A minibinder against an Activator of Hsp90 ATPase homologue

The starting design was a 63-residue minibinder that laid four strands and their neighbouring loops against a surface built mostly of strands. Its target was the Activator of Hsp90 ATPase homologue 1/2-like C-terminal domain-containing protein from Hyphomicrobiales. All structures and binding changes described here were computed, not measured.

Target sequence: MTIHQEVHFKGTPKDIYDLLLNSARFQAMTGGRSAHISTHEGGEVSMFGGDIEARNVELVPNRRIVQTWRSRAWPEGIFSIVRFELQADGTGTRLVFDQNGYPQATHHMLEDGWQKMYWGPMNHALKHH

Starting binder sequence: KAPDYQIIAPDRRAYDAAVEAAKRAGFRKVMPVVVVQWGDRRYPYVVLRRPDGVTLIVVVISR

The binder's second and third strands set Val36, Trp38, Tyr43 and Tyr45 around target Ile81. Binder Ile8, Val59 and Ile61 gathered around target Val57, while the binder's N-terminal segment ran beside target Arg55. This design was the first baseline, the best design so far, on which each new mutation was made.

The first step, Ala2Ile, changed a loop residue that only grazed target Glu44, Glu53 and Ala54. The variant ranked far worse. It could not be placed reliably on the target, a result that alanine's slight contacts do not explain.

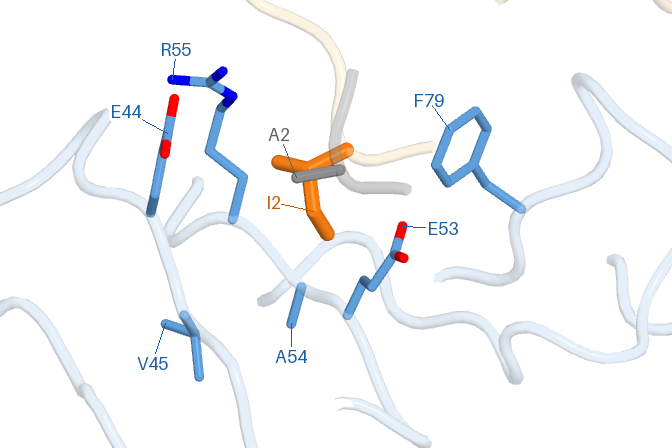
Ala2Ile, with the old side chain gray, the new one orange, and target residues including Glu44, Glu53 and Ala54 blue. Throughout, dashed lines are the polar contacts of just the one model drawn; the text counts only contacts that most of the models share.

Val30Ser altered a loop residue resting against target Gly77. The modelled interface improved, and this variant became the baseline. Serine kept the contact and added a hydrogen bond to the Gly77 backbone, suggesting that a hydroxyl suits this target loop better than a purely nonpolar group. Elsewhere, binder Lys1 and Ala2 gained backbone hydrogen bonds to target Glu53, and binder Met31 reached target Gly101.

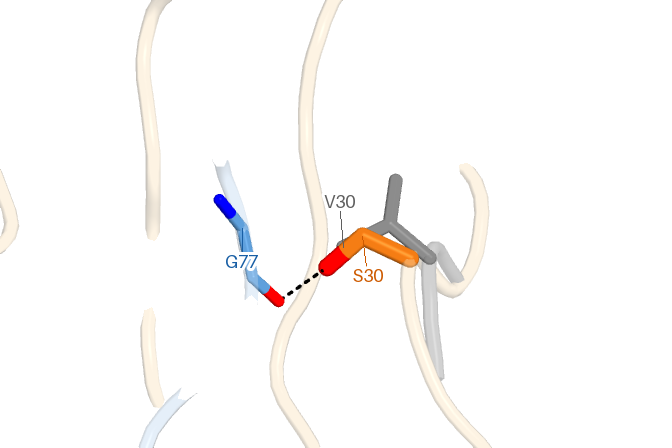
Val30Ser beside target Gly77.

Trp38Met replaced a second-strand residue that lay across target Ile81, Val82, Arg83, Asp98 and Gln99. A large predicted loss followed, with no dependable binding arrangement. A thin, flexible methionine probably cannot span neighbouring target strands as the broad indole ring did.

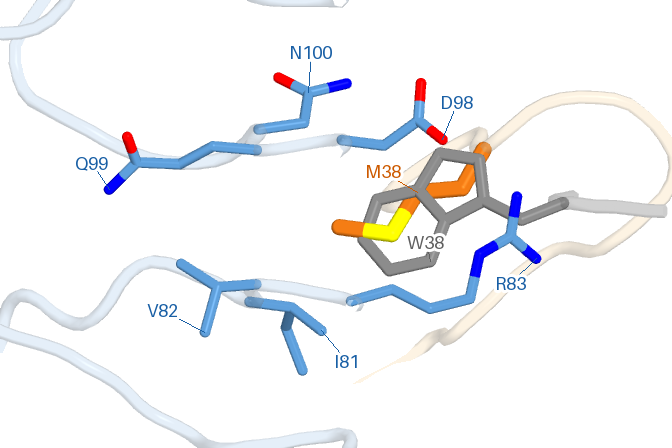
Trp38Met with target Ile81 to Arg83 and Asp98 to Asn100.

In the third strand, Arg49Ser removed a side chain that touched target Glu76 and Gly77 and formed a salt bridge with the glutamate. The mutation was expected to reduce affinity. Serine only brushed Gly77, and likely lacked both the reach and the charge to engage this acidic loop.

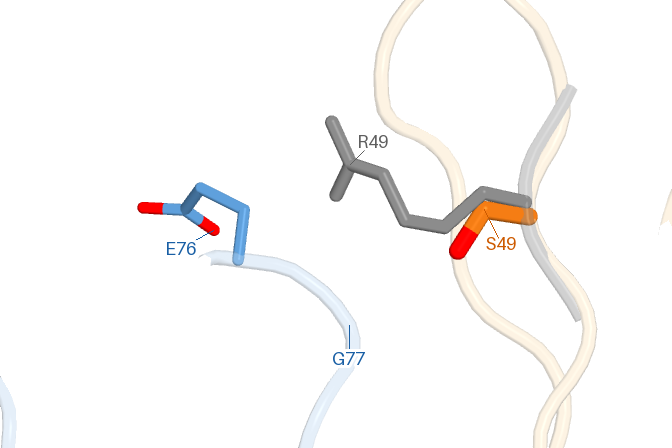
Arg49Ser near target Glu76 and Gly77.

Ile8Trp enlarged a first-strand residue in contact with target Glu41 and Val57. The modelled interface deteriorated sharply, leaving the binder's position uncertain. The space beside Val57 may be too tight for an indole ring.

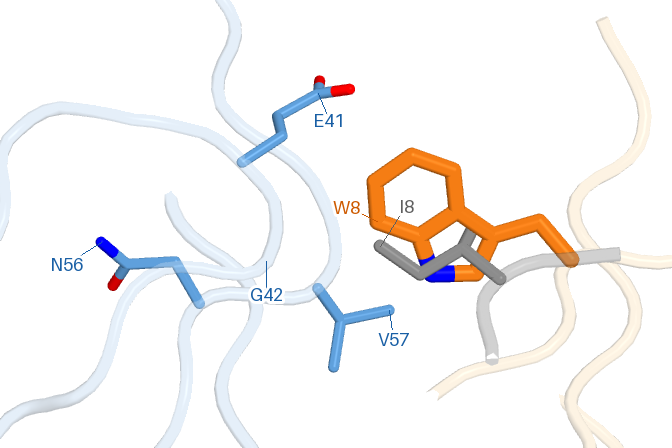
Ile8Trp with target Glu41, Gly42, Asn56 and Val57.

Tyr45Met changed a third-strand residue that lay along target Phe79, Ser80 and Ile81 and hydrogen-bonded to the Phe79 backbone. It ranked worse. Methionine touched target Thr68, Phe79 and Ser80, but gave up the hydrogen bond and the Ile81 contact, a plausible source of the loss. The wider interface also shifted: the binder's second strand gained contacts, while its N-terminal segment lost backbone hydrogen bonds to target Glu53 and Arg55.

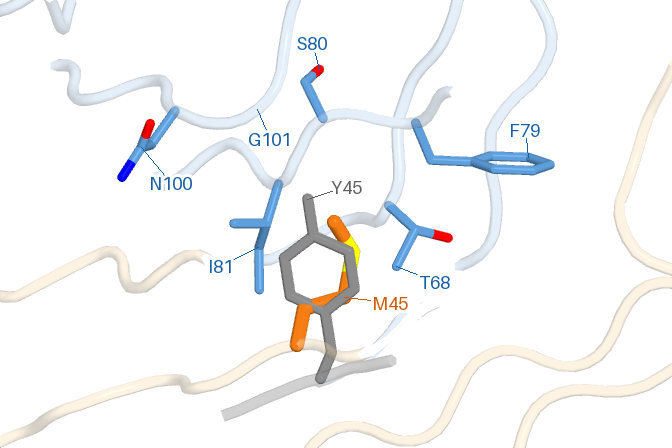
Tyr45Met with target residues including Thr68, Phe79, Ser80 and Ile81.

Trp38Leu returned to the tryptophan covering the target strands around Ile81 and Gln99. This was predicted to diminish binding greatly, and no trustworthy complex emerged. As with methionine, hydrophobic character alone seemed unable to replace a large, flat ring.

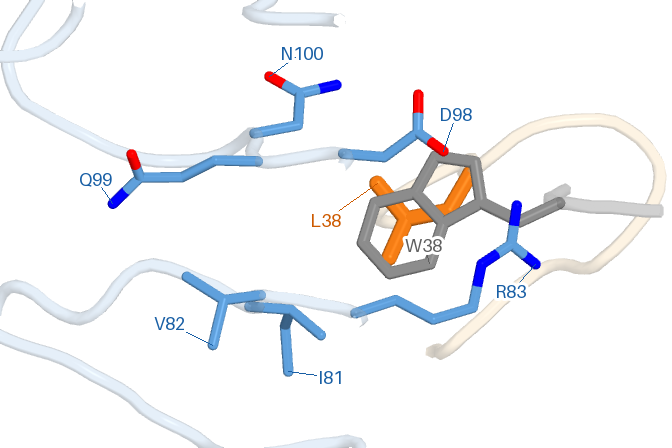
Trp38Leu with target Ile81 to Arg83 and Asp98 to Asn100.

Trp38Arg put a long, charged side chain in place of the same ring, whose neighbours included target Arg83 and Asp98. The design ranked far worse and had no well-defined placement. Arginine might in principle pair with Asp98, but its charge probably fits poorly near target Ile81 and Arg83, and it too lacks the indole's broad face.

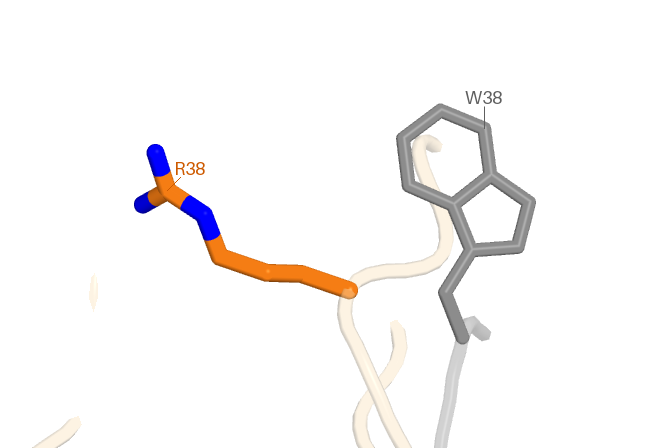
Trp38Arg, with the old binder laid onto the new pose and no target residue close enough to draw.

Ile61Arg changed a loop residue near the binder's C terminus that leaned on target Val57 and Glu58. The predicted loss was large, and the binding geometry became unreliable. Nonpolar contact with Val57 may matter more here than a possible charge pair with Glu58.

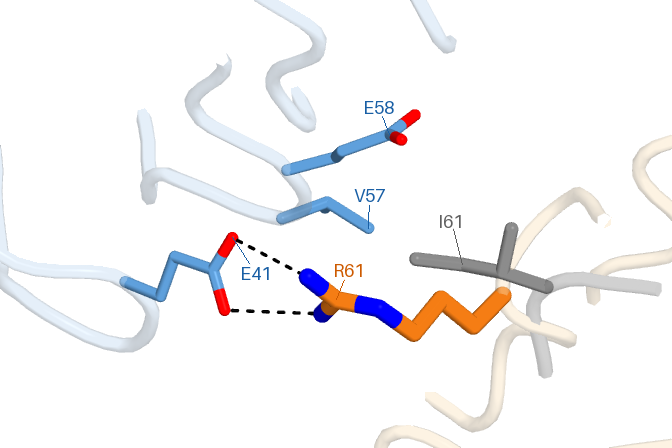
Ile61Arg near target Glu41, Val57 and Glu58.

Ser30Thr added a methyl group to the loop serine that hydrogen-bonded to the backbone of target Gly77. The ranking was essentially unchanged, so serine stayed. Threonine made the same bond and contact, consistent with the hydroxyl being the useful feature. Because threonine is shaped much like the original valine, the earlier gain probably did not come from smaller size.

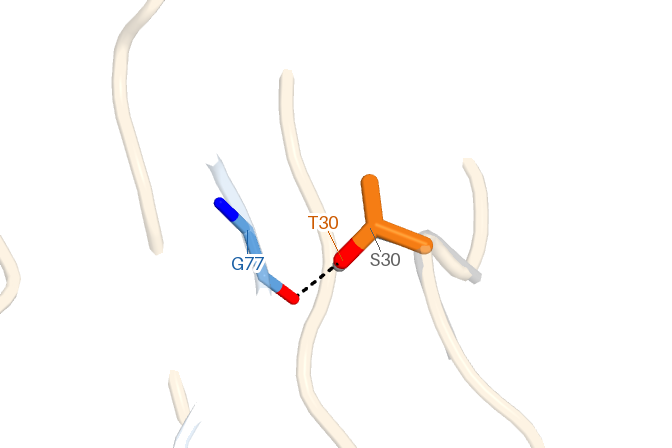
Ser30Thr beside target Gly77.

Val59Ala shortened a fourth-strand residue that sat against target Val57. Affinity was expected to fall steeply, and the binder found no settled position. Removing the methyl groups likely left a gap in the hydrophobic cluster around Val57.

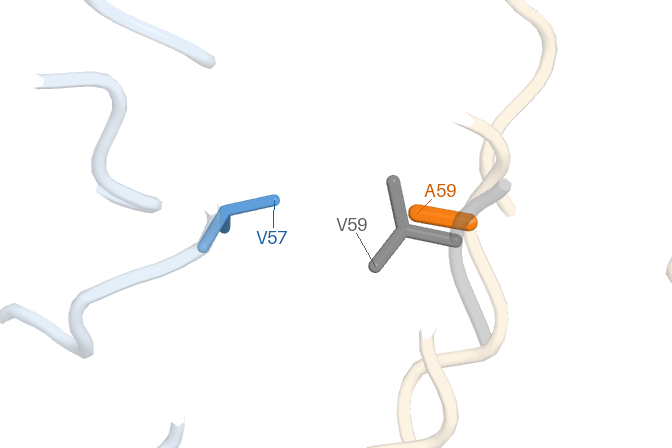
Val59Ala beside target Val57.

Gln6Tyr replaced a first-strand residue that lay against target Arg55 and hydrogen-bonded to target Thr68 and the backbone of target Asn56. The modelled interface deteriorated severely, and its contacts could no longer be assigned with confidence. Glutamine's amide can bridge separate polar partners, a geometry that the bulkier tyrosine presumably could not reproduce.

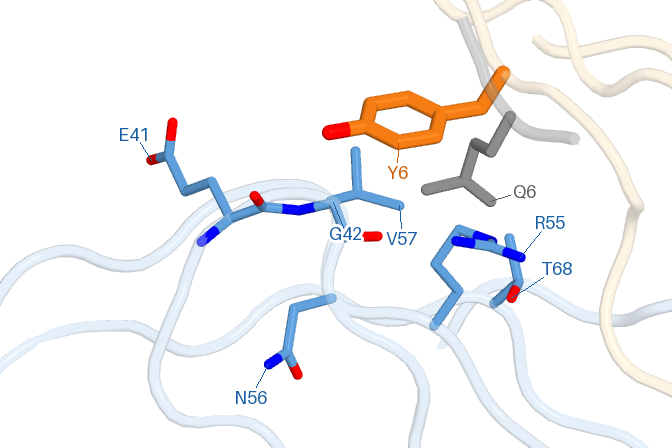
Gln6Tyr with target residues including Arg55, Asn56 and Thr68.

Tyr43Phe removed the hydroxyl from a third-strand residue that touched target Val66 and Ile81 and hydrogen-bonded to target Glu58. It ranked far worse, with no reliable bound structure. Since the ring was retained, the result points to the bond with Glu58 as an important anchor.

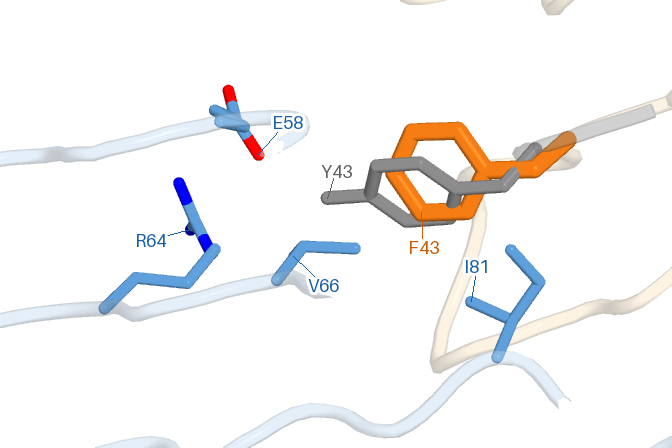
Tyr43Phe with target Glu58, Arg64, Val66 and Ile81.

Tyr45Leu revisited the tyrosine that followed target Phe79 to Ile81 and bonded to the Phe79 backbone. The mutation was predicted to diminish binding strongly, and the binder's placement was left in doubt. Like methionine, leucine lacks both ring and hydroxyl, and its branched shape may have adapted less readily to the surface.

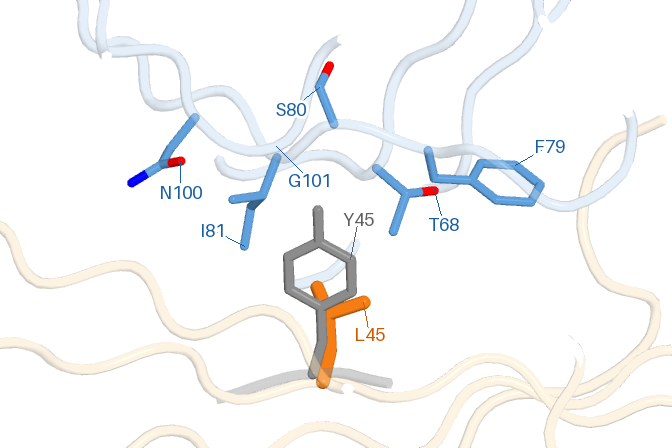
Tyr45Leu with target residues including Phe79, Ser80 and Ile81.

Ala2Arg changed the loop alanine whose backbone, in the baseline, hydrogen-bonded to target Glu53. Predicted binding stayed about level, and alanine was kept. Arginine made only glancing contact with target Glu76. Its tolerance suggests that the Glu53 bond was dispensable, and that size alone did not account for the result with isoleucine.

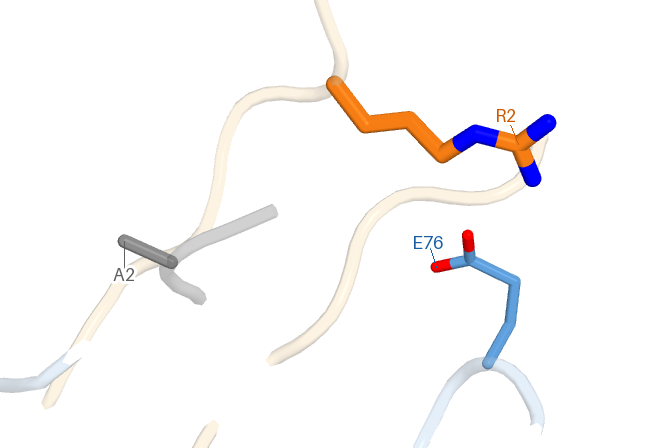
Ala2Arg near target Glu76, with the old binder laid onto the new pose.

Asp4Thr altered a first-strand residue that met target Arg55 through a backbone hydrogen bond. The result was a predicted gain, and the variant became the new baseline. Threonine preserved that bond and also nestled against target Arg55 and Phe79. This added packing apparently outweighed the loss of backbone hydrogen bonds from binder Lys1 and Ala2 to target Glu53, and from binder Pro3 to target Arg55.

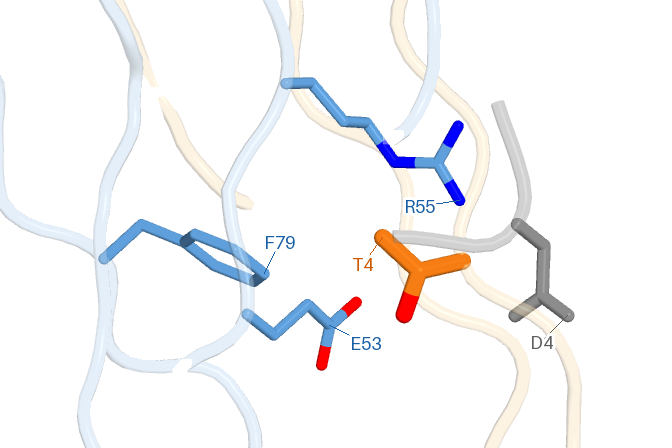
Asp4Thr with target Glu53, Arg55 and Phe79.

Asp11Ser changed a loop residue with no persistent target contact. The variant ranked about the same and was not carried forward. Serine also stayed clear of the target, which probably explains why removing the charge mattered little.

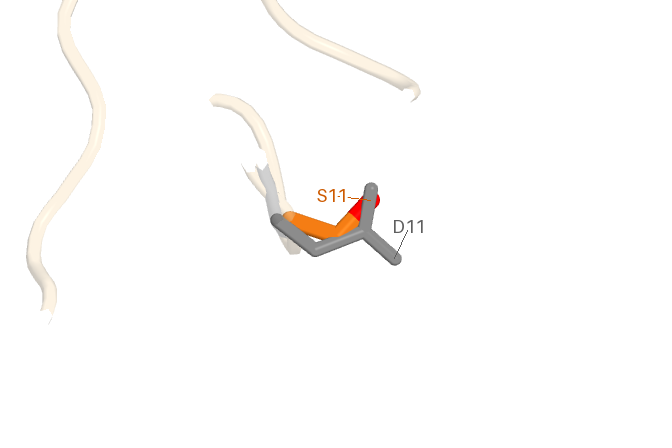
Asp11Ser, with no target residue close enough to draw.

Val59Glu introduced a charge at the fourth-strand position facing target Val57. It was expected to reduce affinity greatly, and yielded no dependable complex. Burying a carboxylate against valine is likely costly; together with the alanine result, this suggests a need for both bulk and nonpolar character.

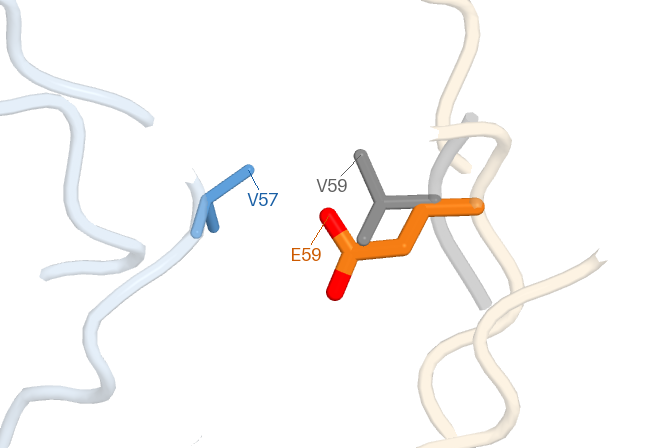
Val59Glu beside target Val57.

The best design overall carried Val30Ser and Asp4Thr. It ranked far better than the start, and its interface was predicted with confidence.

Final binder sequence: KAPTYQIIAPDRRAYDAAVEAAKRAGFRKSMPVVVVQWGDRRYPYVVLRRPDGVTLIVVVISR

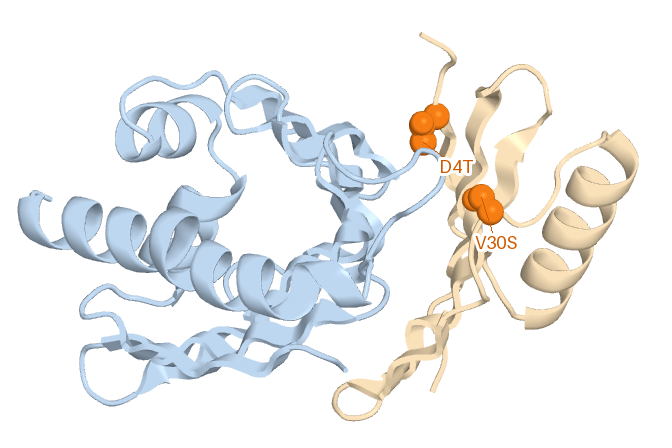
The whole final complex, with the target pale blue, the binder pale orange, and the side chains changed by Asp4Thr and Val30Ser as orange spheres.

Against this target, the predictions favor a binder with aromatic side chains around target Ile81: a broad Trp38 across the strands, Tyr43 with its hydroxyl reaching target Glu58, and Tyr45 bonding to the backbone of target Phe79. Around target Val57, they favor medium-sized, branched hydrophobic residues, as supplied by binder Ile8, Val59 and Ile61. The preferred polar residues on the binder are Gln6 bridging target Asn56 and Thr68, Thr4 against target Arg55 and Phe79, serine or threonine at position 30 for the backbone of target Gly77, and a long, positive Arg49 beside target Glu76.

The predictions disfavor replacing the binder's interface aromatics with aliphatic or charged side chains, removing the Tyr43 hydroxyl, placing large rings at positions 6 or 8, shortening residues 49 or 59, and putting glutamate at 59 or arginine at 61. Binder position 11 appears more forgiving, while position 2 tolerated arginine but not isoleucine.